Changes to a 73-residue minibinder against HigA

The target was the HTH-type transcriptional regulator and antitoxin HigA from the Bacteroidota/Chlorobiota group.

Target sequence: MEALRYTVIKSKAQYDSYCALLEEILFSDRSAEREDEVELLTLLIGHYDAQQRESISEDPVTLIKALMQGHGLSQNDLAAIVNRSKGYVSEILNRKKALPKDVIRILSAHFKISQEALNRPYGLTMG

Starting binder sequence: SRVFNEAKKLLSELDSLELSKKDKKMLKWKKDFIQNIEEIYLKNGGKDALLYIQIAFQQYEEIKAFLDRVKAQ

The predicted pose of the binder on its target:
């Protein structure tokens, strides 16, 4: 049986090496063969990331706050983007409300990140 | 990781250029973003790397376009 060039990721060492390879290809001259490699590595790394989702210490609110800061967005700006009140957005950012599916879709499209990055469980503060 | 280092190299090059007030503000936003995303990634112990690689590479491309635009002036 011929050995596979790429396999399902089963160890942290393999994960790290596939991430490093992905980064190397991203900074290289990209051919059609290399685009196939990017797609395959993305699937494999993404699958491993999904299996580890429950062990991630950072939550979607922390990511949203970082994205707002990096784009110079106020809470009023975010409210306009998601078509909600500023008070509603403030409650999300203070972890008093969960992110509803429509807000996840809007933010995913706006910031060009996967919906899975925002669709993660996190603790709510019940004031 | 390499994507964060490459982005920082471009940001450092932008720091050495004379920039308009608007471009100085954009540079500050990009520097803060790269720093914040890298800090989150490292706090996670390098987990969820695909997300952070994709975010950082998208920003690298935007920063490169920013640098190219400034140099074309």

All structures and outcomes here are model predictions, and experiments might show otherwise.

Trial 1. A49R ranked level with the starting design, which remained the running best. On binder helix 3, Ala49 lay against target Tyr15 and hydrogen-bonded to it through the backbone. Arginine kept both interactions and added a salt bridge to target Asp16, packing against Cys19 and a backbone bond to Asp49. However, binder Ile53 and Asp48 lost their equivalent contacts with those last two residues, which may have cancelled the gain.

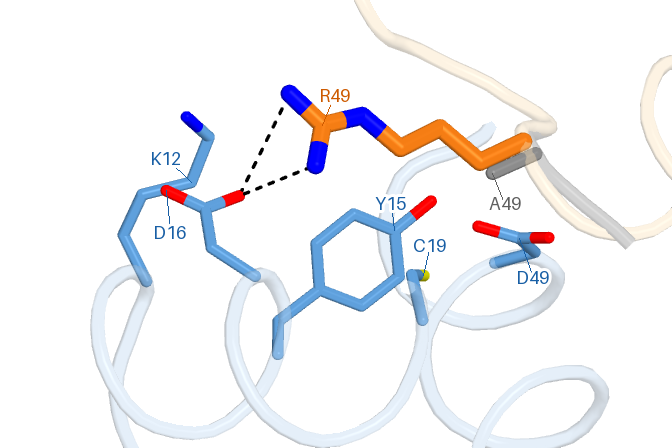
A49R, with the old side chain in gray, the new one in orange, and target residues including Tyr15, Asp16, Cys19 and Asp49 in blue. In every panel, a dashed line is a polar contact in that particular model; the description keeps to bonds found in a majority of the models.

Trial 2. S1I scored below the running best. The binder's N-terminal serine had hydrogen-bonded to target Glu23, whereas isoleucine only rested against it, and binder Val3 no longer packed there. A hydroxyl probably suited this carboxylate better than a hydrocarbon did.

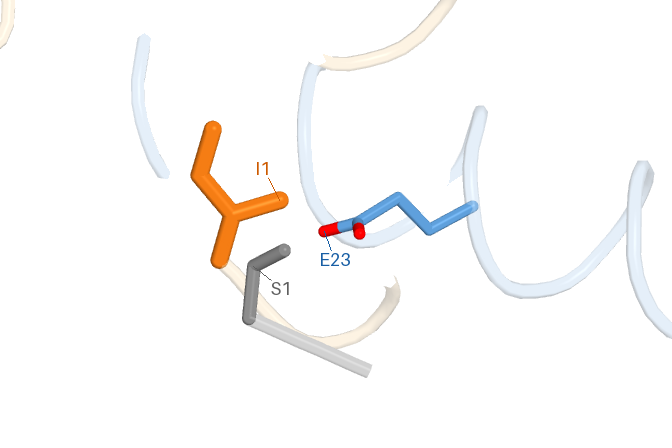
S1I beside target Glu23.

Trial 3. F33Y+N36Q was predicted to stabilize the complex and became the running best. On binder helix 2, the ring at position 33 stayed against target Leu67 and Gly70 but exchanged His71 for Ala66. Binder position 36 traded a hydrogen bond to target Gln69 for contact with Ala66. Closer packing around that alanine may have helped, although neither change was tested alone.

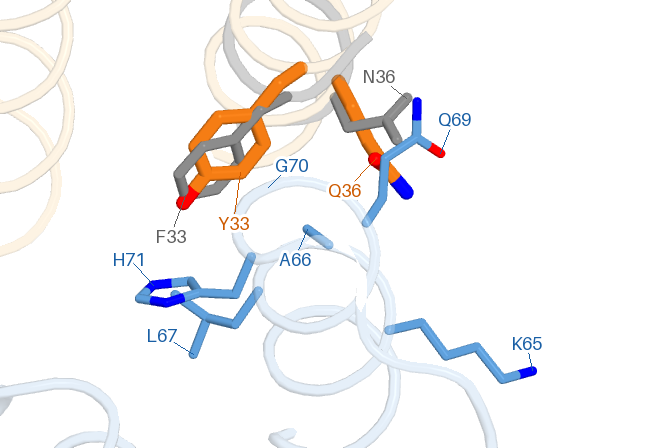
F33Y+N36Q with target Ala66, Leu67, Gln69, Gly70 and His71.

Trial 4. With D48F, the modelled interaction got much weaker. Asp48, in the binder loop before helix 3, had formed salt bridges with target Arg53 and Arg120, despite the nearby negative charge of target Asp49. Phenylalanine packed against target Asp49, Gln52, Arg53 and Ile56, but the salt bridges and the backbone bonds from binder positions 48 and 49 to target Asp49 disappeared. Packing apparently could not replace this polar network.

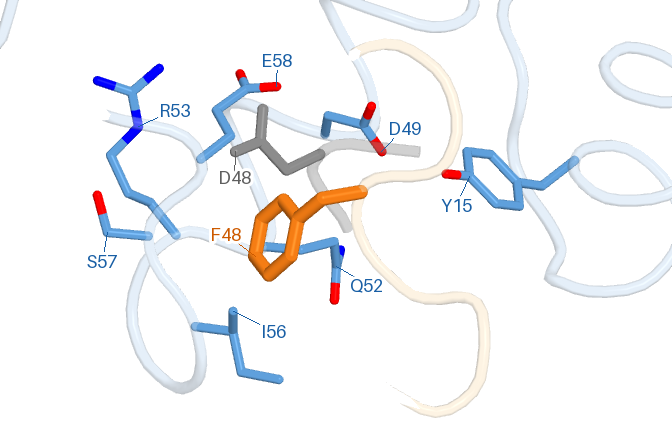
D48F among target Asp49, Gln52, Arg53 and Ile56.

Trial 5. R2Y left the ranking essentially unchanged and was not kept. At the start of binder helix 1, tyrosine reproduced arginine's backbone bond to target Glu23 and its packing against Glu23 and Phe27, suggesting that the positive charge was dispensable.

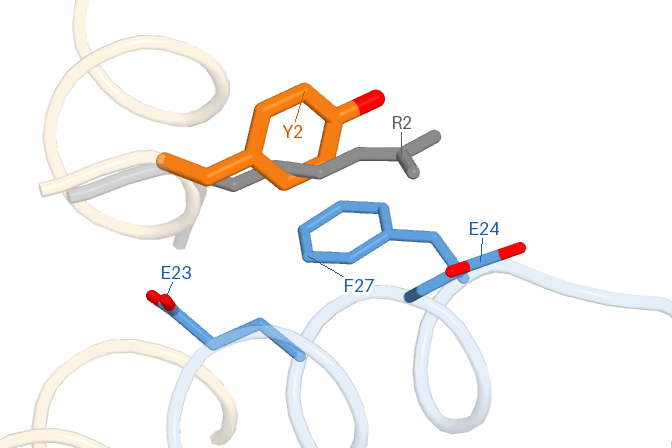
R2Y near target Glu23, Glu24 and Phe27.

Trial 6. G45S+Y52A+F57L ranked far lower than the running best. On binder helix 3, Phe57 had covered target Leu26 and Phe27 and Tyr52 had grazed target Leu63, while loop residue Gly45 had no lasting contact. The variant could not be placed reliably on the target, so its contacts offered no explanation. Losing the aromatic rings or the glycine's flexibility could have contributed.

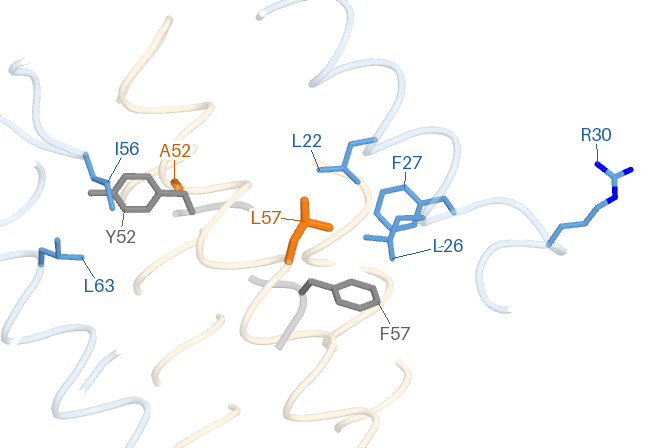
F57L and Y52A with target Leu26, Phe27, Ile56 and Leu63.

Trial 7. Y33F+I37R+Q59E was expected to help and was carried forward. The restored binder Phe33 kept tyrosine's contacts with target Ala66, Leu67 and Gly70. On helix 2, where Ile37 had only brushed target Ala66, arginine packed against it and formed a salt bridge with target Glu58. Position 59 on helix 3, previously without a stable partner, now met target Gly70, whose backbone also gained a hydrogen bond from binder Lys30. The new charge pair was a plausible contributor, but was not isolated.

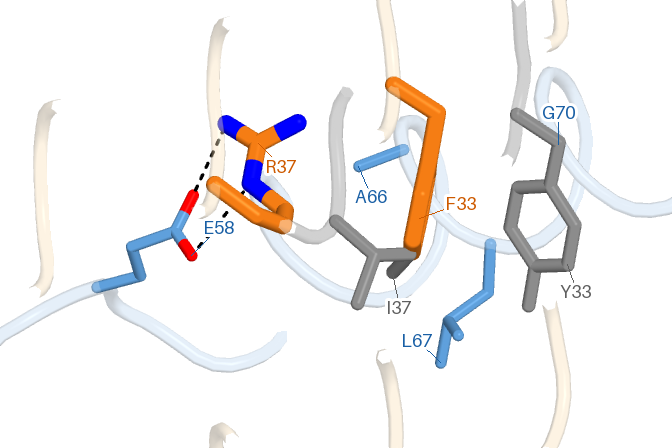
Y33F and I37R with target Glu58, Ala66, Leu67 and Gly70.

Trial 8. The reversion E59Q scored below the running best. Glutamine stayed against target Gly70 and added hydrogen bonds to its backbone and to target His71. These contacts did not explain the decline, but the single change showed that the predictions preferred glutamate at binder position 59 in this background.

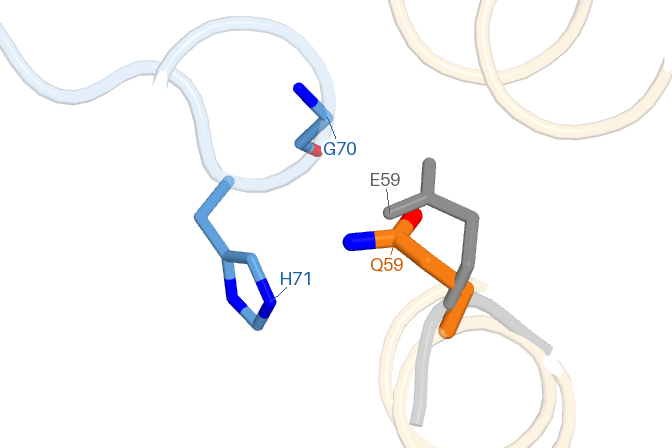
E59Q beside target Gly70 and His71.

Trial 9. R2I+V3K+W29Q was predicted to destabilize the complex greatly. Binder positions 2 and 3 both stopped packing against target Glu23 and Phe27, although Lys3 retained the backbone bond to the glutamate. On helix 2, position 29 moved from target Gln69 to Gly70 and bonded to its backbone. Uncovering target Phe27 may have been costly, as may the loss of a hydrogen bond between binder Tyr52 and target Glu58.

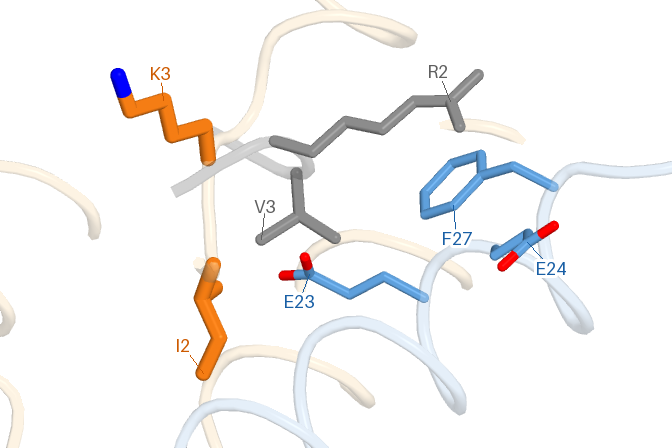
V3K and R2I near target Glu23, Glu24 and Phe27.

Trial 10. S1V+D48Q+E59K ranked lower. Binder Val1 lacked serine's hydrogen bond to target Glu23. Gln48 touched target Ile56 but gave up the salt bridges to Arg53 and Arg120 and a hydrogen bond to Ser57, while binder Lys59 only skimmed target Gly70 and His71. Each position had already been sensitive to a single change, so any could have contributed.

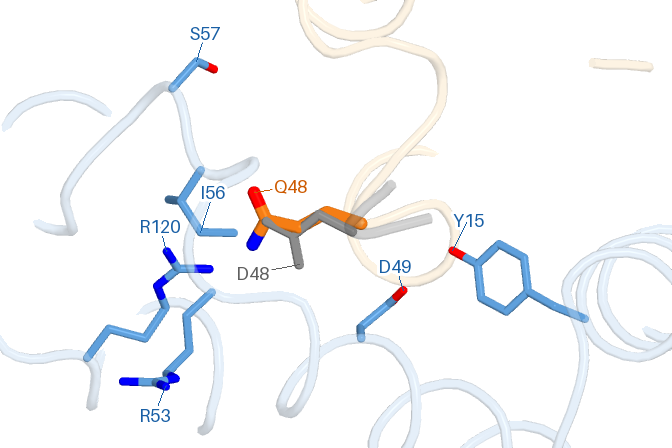
D48Q with target Arg53, Ile56, Ser57 and Arg120.

Trial 11. D32A+F33R+I40V made the modelled interaction far weaker. On binder helix 2, Phe33 had sat against target Ala66, Leu67 and Gly70, Ile40 against target Glu58, and Asp32 marginally against target Gln69. None of the replacements held a contact, the binder shifted, and its Arg37 salt bridge broke. Putting a charge where a ring had covered a nonpolar patch was a likely cause, though not separable from the other changes.

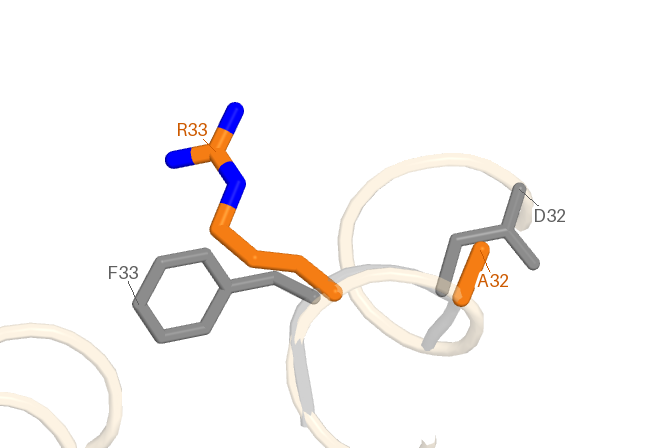
F33R and D32A, with the old binder laid onto the new pose and no target residue near enough to draw.

Trial 12. K30F+Q54Y was expected to hurt severely. Binder Phe30 lost lysine's hydrogen bond to the backbone of target Gly70. On helix 3, Gln54 had lain against target Ile113, whereas tyrosine, in a shifted pose, met target Leu22, Leu26, Ala66, Gln69 and Gly70 and bonded to Thr42. Binder Trp29 and Phe33 lost packing, suggesting that the bulky tyrosine gained its contacts at the expense of helix 2.

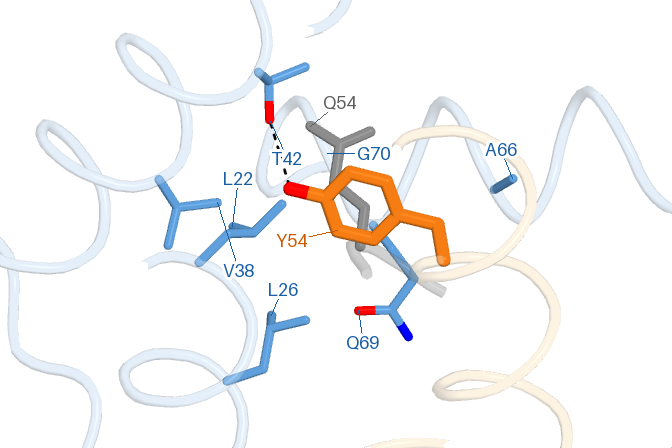
Q54Y among target Leu22, Leu26, Thr42, Ala66, Gln69 and Gly70.

Trial 13. K47Q scored above the running best and replaced it. Both side chains at this binder loop position made only glancing contact around target Tyr15, Gln52 and Glu54. Neighbouring binder Asp48 exchanged its hydrogen bond to target Ser57 for a backbone bond to target Asp49. The contacts gave no clear reason, although removing a positive charge near target Arg53 may have helped.

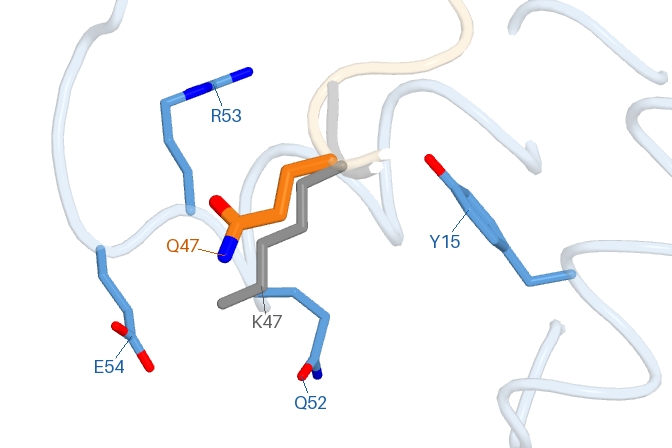
K47Q near target Tyr15, Gln52, Arg53 and Glu54.

Trial 14. E6F+F57I ranked much lower. Binder Phe6 on helix 1 still touched target Phe27, and Ile57 still touched target Leu26 and Phe27. However, binder Ser1 and Arg2 lost their hydrogen bonds to target Glu23. Reshaping the cluster around target Phe27 may have displaced the binder's N-terminus.

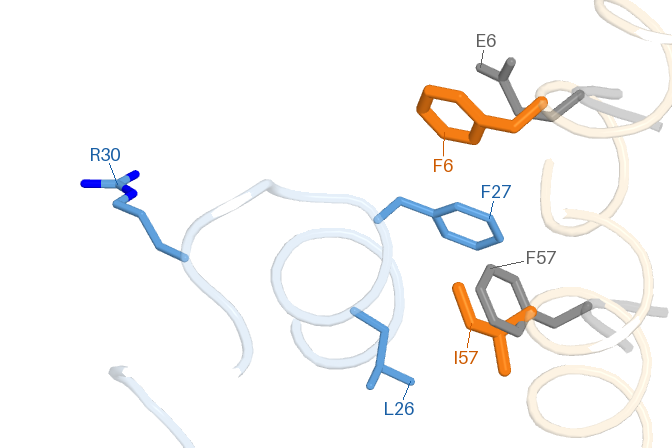
F57I and E6F with target Leu26, Phe27 and Arg30.

Trial 15. R2W+Q36S+Q47H was predicted to destabilize the complex strongly. Binder Trp2 still engaged target Glu23 and Phe27, His47 remained peripheral, and Ser36 lost a faint contact with target Gln69. These local differences explained little, but binder Trp29 and Arg37 also lost packing, hinting at a less well seated helix 2.

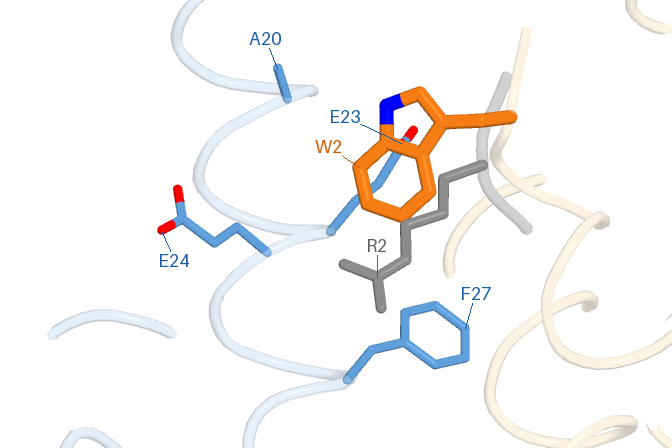
R2W beside target Ala20, Glu23, Glu24 and Phe27.

Trial 16. R2A+G46A scored far below the running best. Binder Ala2 kept its contacts with target Glu23 but no longer reached Phe27, while loop position 46 still only grazed target Tyr15. Binder Trp29, Lys30 and Arg37 also lost contacts. Either the shorter side chain at position 2 or a less accommodating loop could have been responsible.

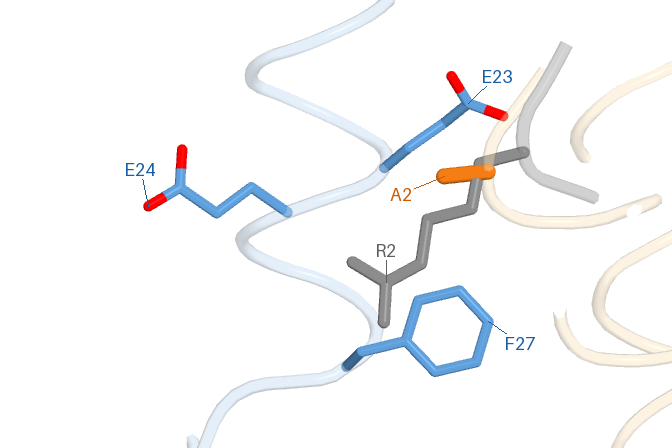
R2A near target Glu23, Glu24 and Phe27.

The overall best design came from trial 13 and carried N36Q+I37R+K47Q+Q59E. It ranked far higher than the start, and its interface was predicted with confidence.

Final binder sequence: SRVFNEAKKLLSELDSLELSKKDKKMLKWKKDFIQQREEIYLKNGGQDALLYIQIAFQEYEEIKAFLDRVKAQ

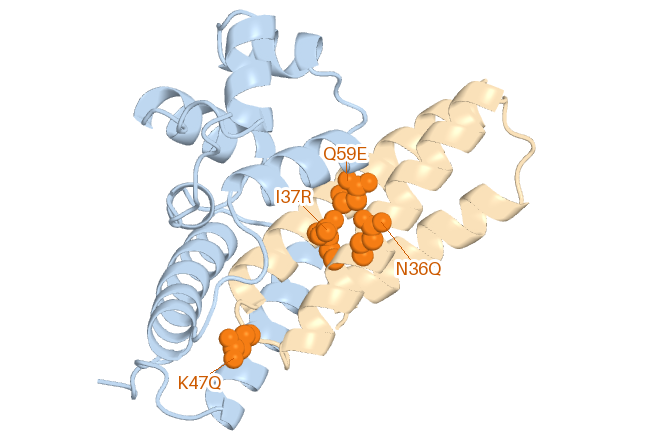
The final complex, with the target in pale blue, the binder in pale orange and the side chains that differ from the start as orange spheres.

The predictions favored a binder that covered target Leu26 and Phe27 with Phe57 and engaged target Glu23 and Phe27 through its N-terminus. That called for a hydrogen-bonding serine at position 1, a long or aromatic side chain such as arginine or tyrosine at 2, and probably valine at 3. An aromatic ring at binder position 33 suited target Ala66, Leu67 and Gly70, with binder Lys30 bonding to the adjacent backbone. Binder Leu50, Leu51, Ile53 and Ile55 supplied further nonpolar packing but were never varied.

Among polar positions, the predictions favored binder Asp48 facing target Arg53 and Arg120, Arg37 facing target Glu58, glutamate at 59 and neutral glutamine at 47. They disfavored hydrophobic replacements for binder Ser1 or Asp48. On the less certain evidence of combined changes, they also disfavored a charge at 33, a bulky ring at 54, aliphatic side chains at 2 or 57, and replacement of the loop glycines at 45 and 46.